# Reshaping a Nanobody Interface on a Bacterial DUF4160 Domain

The target was a DUF4160 domain-containing protein from bacteria, and the binder was a nanobody of 115 residues. Every structure and every outcome described here was computed, not measured, so whether any of these designs really binds is unknown. Both chains are numbered sequentially from their first residue.

Target sequence: MPVVFEKDGYKFFFYSNDHRPVHVHVRHGDGEAVFDVEDGVELRESQSMKVNELSRAQRLAREHRQLIVEKWYEHLG

Starting nanobody: QVQLQESGGGLVQAGGSLRLSCAVSGITFSRAAIYWYRQAPGKQRELVAIITKYLLKVYADSAKGRFTISRDNTKNTVYLQMDNLKPEDTAVYYCNAQIRDDDYWGQGTQVTVSS

In silico complex, binder last:
Amino acid sequence: MPVVFEKDGYKFFFYSNDHRPVHVHVRHGDGEAVFDVEDGVELRESQSMKVNELSRAQRLAREHRQLIVEKWYEHLG
Amino acid sequence: QVQLQESGGGLVQAGGSLRLSCAVSGITFSRAAIYWYRQAPGKQRELVAIITKYLLKVYADSAKGRFTISRDNTKNTVYLQMDNLKPEDTAVYYCNAQIRDDDYWGQGTQVTVSS
């Protein structure tokens, strides 16, 4: 389970068998979400994430989008 | 040109209901996520509800059980049904359409809930 980065208690990662479209999983506390990152950062799935947590996670994903996409192709491309 | 037009706000007594609408033009609506925010005087804007292009719906704790977000892609419109309104729901409500990394905002609609 490759970790892309962690910041402010948010852990961004891939599963080893993830497929396109390019996306990233994020955990914070008991919550988890999935963002599509191929054409900007778009929320795909959310479980047990508060709206403020989702807003922060989206901002972090936007700030690190290039790293996320680069790591995707390094691990899954 | 992208336009978002909110409507359906107004004055309502506590316990009442309002249905807000956000009509969107100038973007591919079915690919947009729609966010409802609100801002009361002297407070920061807060996120109330989200509906994604996948029909995932997420609500703030203050809205759960009372507000319902929905969308009609044939009319390019998002709705926020607000039930059991409280004076603390008084705010300007804004719709925000997000597609890729672009954000588009409406002008807002005033909701006033009297006790």
């Amino acid at each position: 389970m490759p970790v892309v980065f962690e910041k402010d208690g948010y852990k961004f990662f891939f599963y080893s068998n993830d497929h396109r479209p390019v996306h990233v999983h994020v955990r914070h506390g008991d919550g988890e979400a999935v963002f599509d990152v191929e054409d900007g950062v778009e929320l795909r799935e959310s479980q047990s994430m508060k709206v403020n947590e989702l807003s922060r996670a989206q901002r972090l994903a936007r700030e690190h989008r290039q790293l996320i996409v680069e790591k995707w192709y390094e691990h899954l491309g | 040109q992208v336009q978002l037009q909110e409507s359906g706000g107004g004055l309502v007594q506590a316990g009442g209901s309002l249905r807000l609408s956000c009509a969107v033009s100038g973007i591919t609506f079915s690919r947009a996520a729609i966010y409802w925010y609100r801002q009361a005087p002297g407070k920061q804007r807060e996120l109330v509800a989200i509906i994604t292009k996948y029909l995932l719906k997420v609500y703030a704790d203050s809205a759960k059980g009372r507000f319902t977000i929905s969308r009609d892609n044939t009319k390019n419109t998002v709705y926020l049904q607000m039930d059991n309104l409280k004076p603390e729901d008084t705010a300007v409500y804004y719709c925000n359409a997000q597609i890729r990394d672009d954000d588009y905002w409406g002008q807002g609609t005033q909701v006033t809930v009297s006790s």

## The starting design

The modelled nanobody sat on a surface built from a strand region (Asp36 to Ser46 of the target, with the loop at Asp39 to Val41) and a helix running from Val51 to Arg62. The two parts differed in character. The strands offered acidic side chains, Asp36, Glu42 and Glu45, around a greasy Leu43. The helix offered Val51 and Leu54 at one end and the polar Gln58 and Arg62 further along.

CDR2 did much of the work. The binder's Thr52 and Leu56 packed against target Leu43, its Lys53 formed a salt bridge with Glu42, and its Tyr54 hydrogen-bonded to Asp36 while packing on Arg44. Val58, helped by the framework residue Leu47, covered the nonpolar end of the helix. CDR3 handled the polar end: the binder's Gln98 hydrogen-bonded to Gln58 and Arg62, Asp101 formed a salt bridge with Arg62, and Arg100 packed on Asp39.

Each mutant below was compared with the parent, meaning the best design up to that point.

## Y54I with L56V

This double mutant changed two neighbors in CDR2. In the parent, Tyr54 hydrogen-bonded to target Asp36 and packed on Arg44, while Leu56 packed on target Leu43 and Glu45.

The binder with Y54I and L56V should bind the target far less avidly than the parent, according to the prediction. The parent was kept. The model gave no trustworthy placement for either new side chain, so no new contacts can be described. One likely factor is that isoleucine cannot make the tyrosine's hydrogen bond, but the two mutations came together and the blame cannot be divided.

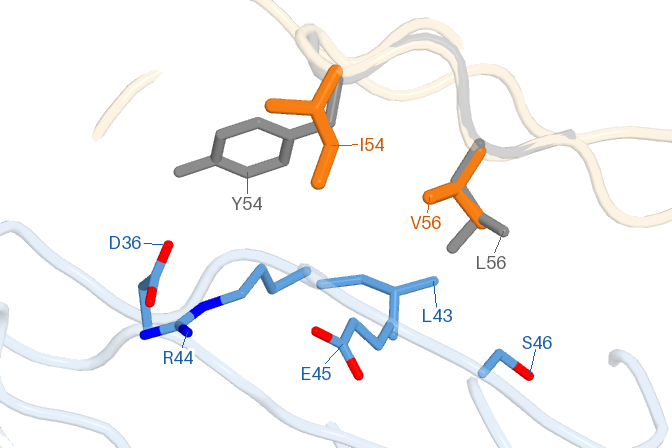
Close-up of Y54I and L56V, laid onto the earlier design's pose, with the old side chains in gray, the new ones in orange and target residues Asp36, Leu43, Arg44, Glu45 and Ser46 in blue. Only one of the repeated predictions is pictured each time, with dashes for its possible hydrogen bonds; the description keeps to bonds found in a majority of the models.

## I50V

Ile50 lies at the start of CDR2. In the parent it made only slight contact with target Leu54.

When I50V was put into the binder, predicted affinity for the target fell, and the parent stayed in place. Val50 made no lasting contact with the target. Valine is the smaller side chain, which probably cost the little reach that isoleucine had toward the leucine.

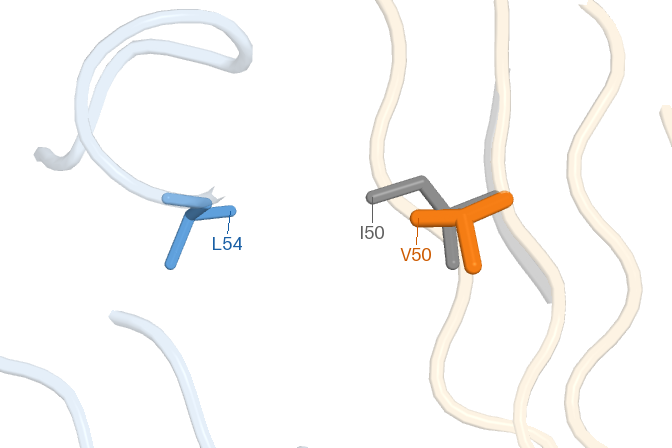
Close-up of I50V beside target residue Leu54.

## Y54T with I99L

This mutant returned to Tyr54, with its hydrogen bond to target Asp36 and its packing on Arg44, and paired it with Ile99 in CDR3, which had no lasting contact with the target.

Following Y54T and I99L, this binder was predicted to bind the target more weakly, and neither mutation was carried forward. Thr54 and Leu99 both lacked steady contacts, and the binder's Gln98 lost its hydrogen bond to Arg62. Threonine is smaller than tyrosine and has no aromatic ring, a plausible source of the loss, although this mutant alone could not separate the two changes.

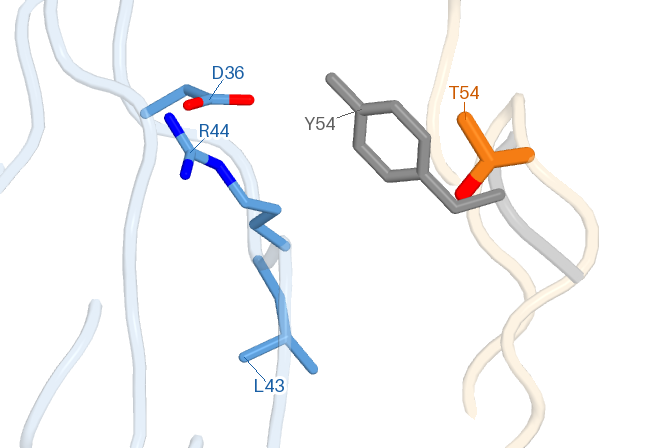
Close-up of Y54T, with target residues Asp36, Leu43 and Arg44.

## L56F

Leu56, in CDR2, packed on target Leu43 and Glu45. Phenylalanine kept the position nonpolar but made it larger and aromatic.

The computed result was that L56F appeared to be neutral for binding. With no gain to justify a change, the parent was retained. Phe56 packed on target Glu45 and Ser46 and gave up Leu43. One set of packing contacts had apparently replaced another of similar worth.

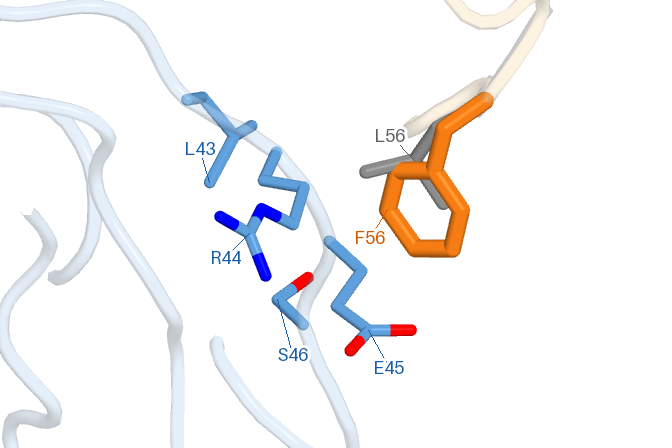
Close-up of L56F, with target residues Leu43, Arg44, Glu45 and Ser46.

## I99L

Here the CDR3 mutation from the earlier pair was tried alone. Ile99 had no steady contact with the target.

The binder with I99L should bind the target about as avidly as the parent, by the model's estimate, and the parent was unchanged. Leu99 also lacked a steady contact, though the binder's Lys53 now packed on Glu42. Swapping one nonpolar side chain for another of equal size, away from the target, would be expected to matter little. The result also suggests that Y54T accounted for most of the loss in the earlier pair.

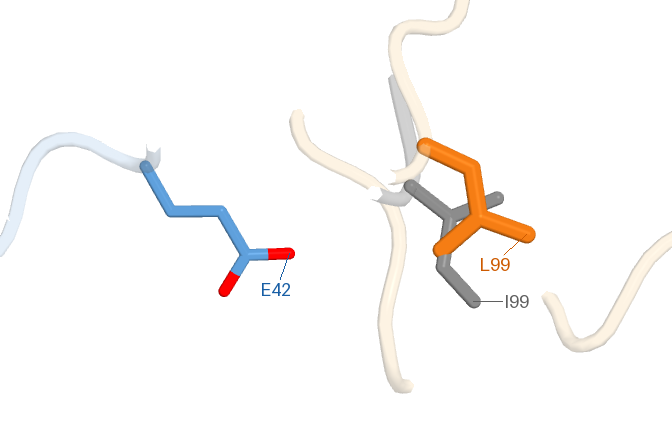
Close-up of I99L, with target residue Glu42.

## Q98I

Gln98, in CDR3, hydrogen-bonded to Gln58 and Arg62 on the target's helix. Isoleucine is nonpolar and cannot form side-chain hydrogen bonds.

When Q98I was put into the binder, affinity for the target was predicted to fall, so glutamine stayed. Ile98 only brushed against Gln58 and Arg62. The backbone of the binder's Asp101 gained a hydrogen bond to Arg62, but this evidently did not make up the difference. The likely reason is a mismatch in polarity, with a greasy side chain facing two polar ones.

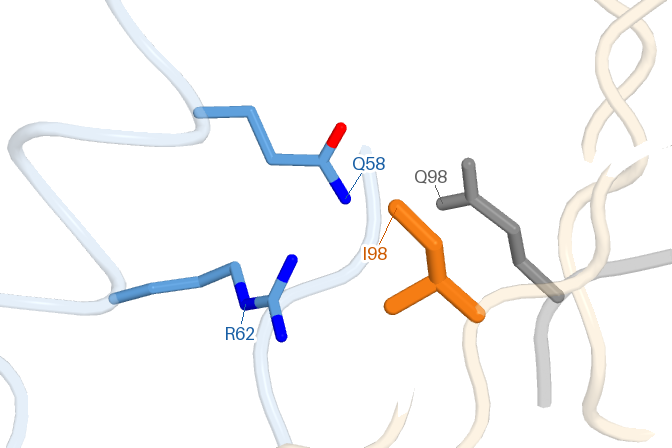
Close-up of Q98I, with target residues Gln58 and Arg62.

## V58A

Val58, near the end of CDR2, packed on target Val51 and Leu54, the nonpolar end of the helix.

Following V58A, this binder was expected to bind the target more weakly, and the mutation was dropped. Ala58 kept only a slight touch on Leu54 and lost Val51. Alanine is nonpolar too, so the shortfall was probably one of size.

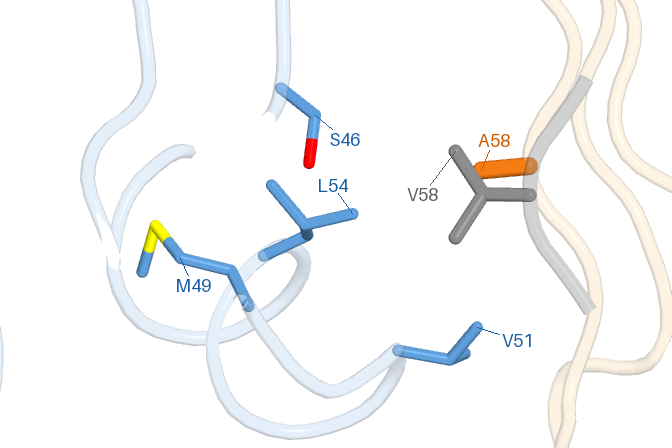
Close-up of V58A, with target residues Ser46, Met49, Val51 and Leu54.

## Y59I

Tyr59 sits next to Val58 and made only marginal contact with target Val51. The mutation exchanged a large aromatic side chain with a hydroxyl for a smaller, wholly nonpolar one.

In the computed comparison, Y59I appeared to boost binding. It was carried forward, and the binder with Ile59 became the new parent. Ile59 touched Val51 as lightly as the tyrosine had, while the binder's Ile50 now packed on Val51. The direct contacts at position 59 do not explain the gain; the added packing by Ile50 may have contributed.

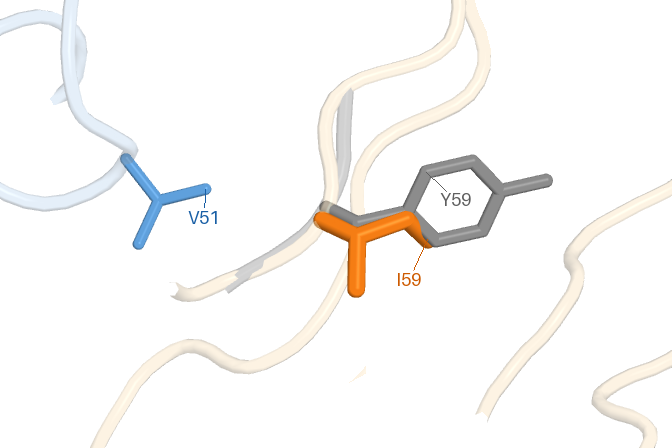
Close-up of Y59I beside target residue Val51.

## D101E

In the new parent, Asp101 of CDR3 was heavily engaged. It packed on target Gly40, its side chain hydrogen-bonded to the backbone of Val41, and it formed a salt bridge with Arg62. Glutamate carries the same charge on a longer side chain.

The binder with D101E should bind the target less avidly than the parent, the prediction indicated, and Asp101 was kept. Glu101 made only faint contact with Arg62 and Arg65. Lys53 of the binder gained packing on Glu42, but the backbone of Arg100 lost its hydrogen bond to that same glutamate. Since the charge was unchanged, the extra length was probably what this site could not accommodate.

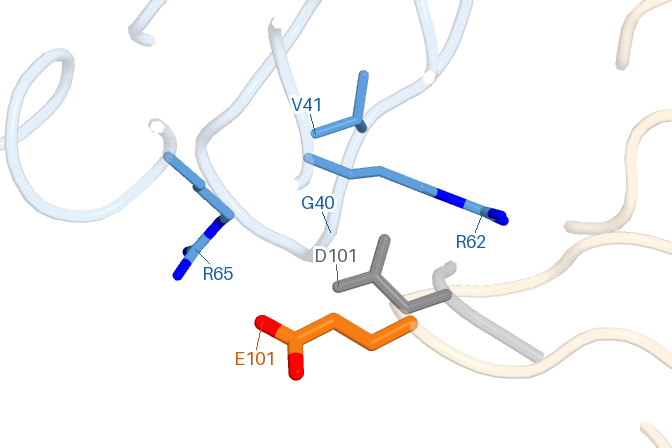
Close-up of D101E, with target residues Gly40, Val41, Arg62 and Arg65.

## T52E

Thr52, in CDR2, packed on target Leu43. The mutation replaced a small, uncharged side chain with a longer, negatively charged one.

When T52E was put into the binder, predicted affinity for the target fell sharply, and the parent was kept. The new side chain could not be placed with any confidence. A negative charge beside a leucine, on a surface that also carries Glu42 and Glu45, is a reasonable suspect.

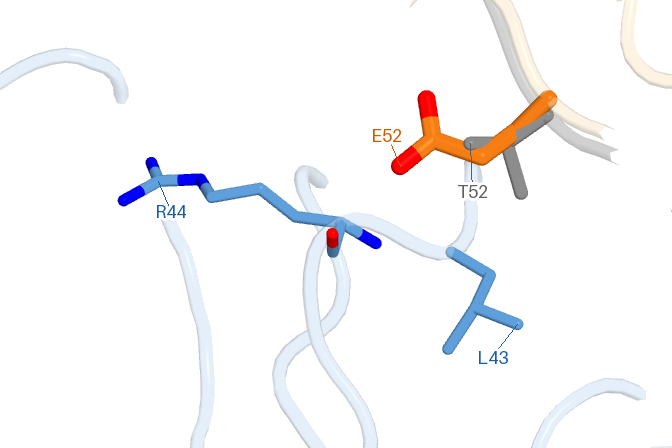
Close-up of T52E, laid onto the earlier design's pose, with target residues Leu43 and Arg44.

## Y54W

Tyr54 still hydrogen-bonded to target Asp36 and packed on Arg44. Tryptophan offered a larger aromatic surface in its place.

Following Y54W, this binder was predicted to bind the target about as strongly as before, and the parent was not replaced. Trp54 packed on Asp36, Glu42, Leu43 and Arg44, but the hydrogen bond to Asp36 was gone. Broader aromatic packing seems to have offset that loss.

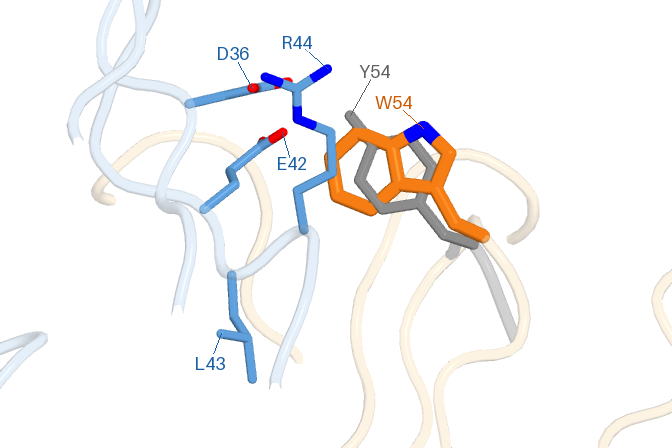
Close-up of Y54W, with target residues Asp36, Glu42, Leu43 and Arg44.

## I50H with Y54D

This double mutant altered both ends of a CDR2 stretch. Ile50 packed on target Val51 and Leu54 in the current parent, and Tyr54 made its usual contacts with Asp36 and Arg44.

By the model's reckoning, I50H and Y54D together appeared to compromise binding severely, and both were discarded. Neither new side chain had a reliable position. Histidine is more polar than the isoleucine that met two nonpolar residues, and aspartate would bring negative charge toward Asp36. Either could have done harm, and the pair does not show which did more.

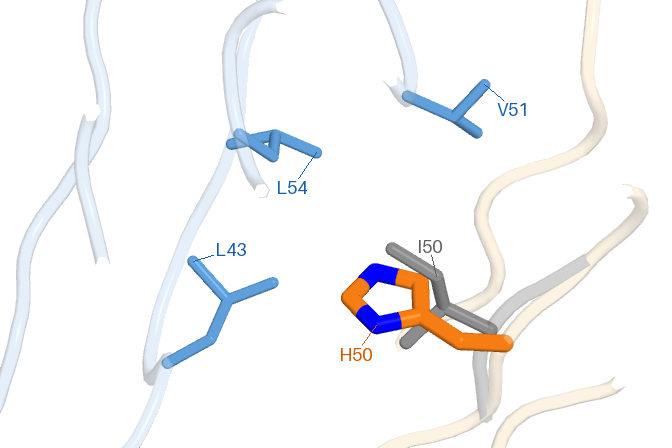
Close-up of I50H from the I50H, Y54D mutant, laid onto the earlier design's pose, with target residues Leu43, Val51 and Leu54.

## R100G with D103N

Both mutations fell in CDR3. In the parent, Arg100 packed on and formed a salt bridge with target Asp39, and its backbone hydrogen-bonded to Glu42. Asp103 formed a salt bridge with Arg62. The double mutant removed both charged side chains.

The binder with R100G and D103N should bind the target more avidly than the parent, the prediction held. Both mutations were carried forward into a new parent. The backbone of Gly100 hydrogen-bonded to Glu42 and Arg62, Asn103 grazed Arg62, and the binder's Asp101 gained packing on Arg62. Against this, Ile50 lost its packing on Val51. Two salt bridges had disappeared, so the contacts do not readily explain the gain, nor can it be assigned to either mutation.

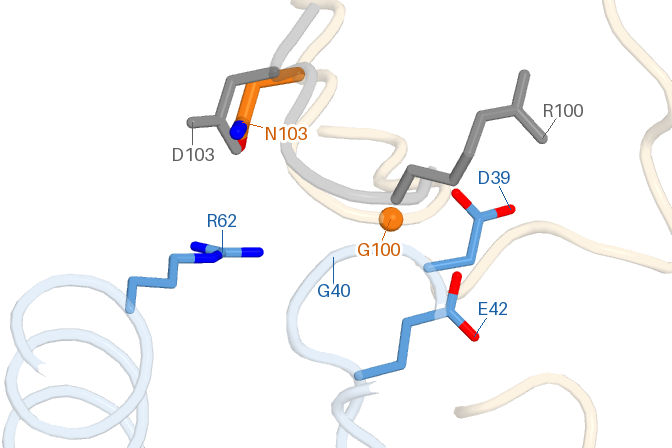
Close-up of R100G and D103N, with target residues Asp39, Gly40, Glu42 and Arg62.

## G100E

The new Gly100 touched the target only through its backbone, which hydrogen-bonded to Glu42 and Arg62. This mutation gave the position a negatively charged side chain.

When G100E was put into the binder, affinity for the target was predicted to fall, and glycine was retained. Glu100 packed on Asp39 and kept the backbone hydrogen bond to Glu42, but lost the one to Arg62. Placing a negative charge near two acidic target residues was probably unfavorable.

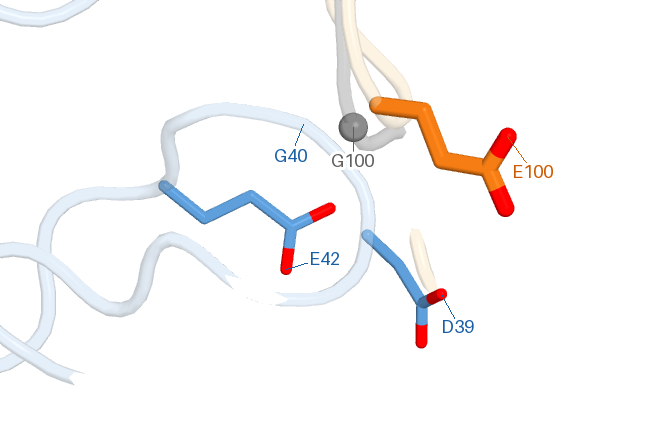
Close-up of G100E, with target residues Asp39, Gly40 and Glu42.

## I59E

Ile59, inherited from the earlier Y59I mutant, still touched target Val51 only lightly. Glutamate tested a charged side chain there.

Following I59E, this binder was modelled as binding the target more weakly, and isoleucine stayed. Glu59 made the same slight contact with Val51, so the contact itself does not account for the drop. A charged group next to a nonpolar valine is a likely, though unproven, cause.

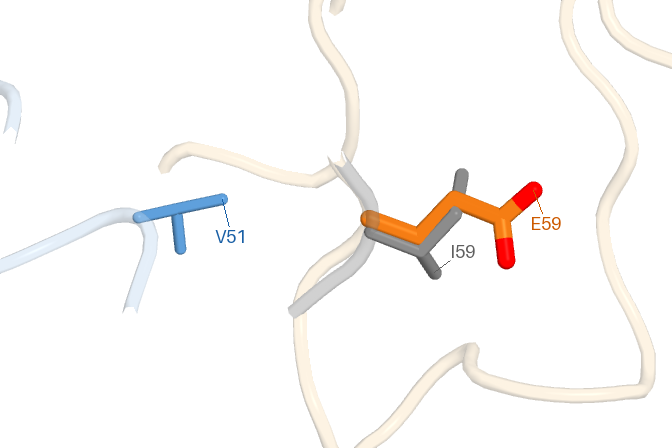
Close-up of I59E beside target residue Val51.

## Y35W

Tyr35, in CDR1, hydrogen-bonded to Gln58 on the target's helix. Tryptophan is larger and also aromatic.

In the computed comparison, Y35W appeared to boost binding, and it was carried forward. Trp35 packed on target Ser55 and Gln58 in place of the hydrogen bond, and the binder's Ile50 gained packing on Leu54. The larger aromatic surface probably more than repaid the lost hydrogen bond.

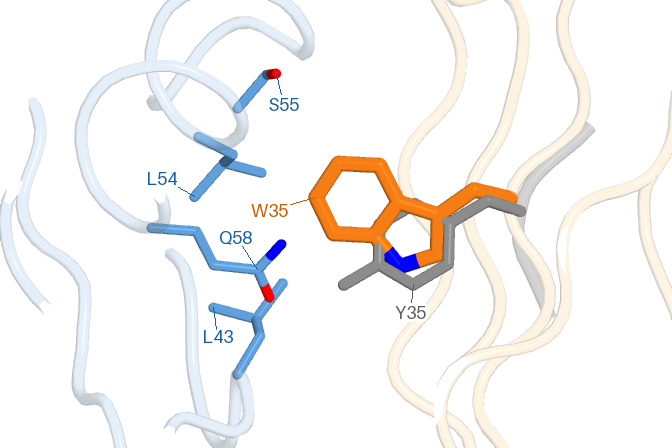
Close-up of Y35W, with target residues Leu43, Leu54, Ser55 and Gln58.

## The final design

The Y35W mutant was the overall best. It combined Y35W, Y59I, R100G and D103N, and its predicted binding was far better than that of the starting design.

Final nanobody: QVQLQESGGGLVQAGGSLRLSCAVSGITFSRAAIWWYRQAPGKQRELVAIITKYLLKVIADSAKGRFTISRDNTKNTVYLQMDNLKPEDTAVYYCNAQIGDDNYWGQGTQVTVSS

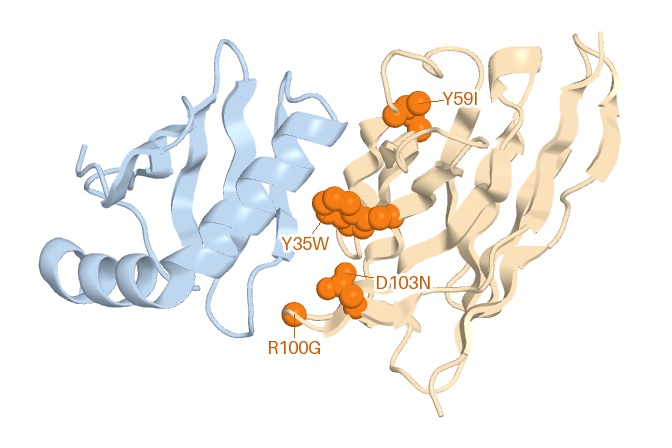
The whole final complex, with the target in pale blue, the binder in pale orange and the side chains that differ from the starting design shown as orange spheres.

## What this target wants from a binder

The predictions favored a binder that matched each patch of the surface in kind. Against the nonpolar end of the helix, Val51 and Leu54, they favored nonpolar side chains with enough bulk: valine rather than alanine at position 58, and isoleucine rather than valine at 50. At position 59, isoleucine did better than either tyrosine or glutamate, although its direct contact was slight.

Further along the helix, position 35 favored a broad aromatic side chain over Ser55 and Gln58, with tryptophan ahead of tyrosine. Position 98 favored glutamine, which could hydrogen-bond to Gln58 and Arg62. Position 101 favored aspartate, whose charge and shorter length together suited Arg62 and the nearby loop.

Over the strands, position 54 favored a large aromatic residue, tyrosine and tryptophan being about equal; the smaller or charged replacements were all tried in pairs, so the case against them is less certain. Position 56 accepted leucine or phenylalanine. Position 52 favored the small, uncharged threonine over glutamate. Lys53 kept its salt bridge with Glu42 in the final model, but no replacement was tested there.

The clearest thing to avoid was added negative charge facing the acidic strands and loop, as the glutamates at positions 52 and 100 suggest. Glycine was preferred to glutamate at 100, but its advantage over arginine was seen only alongside D103N and remains unassigned. That pair also carries a caution: a design can be predicted to improve while losing salt bridges, so counting contacts is no substitute for comparing whole designs.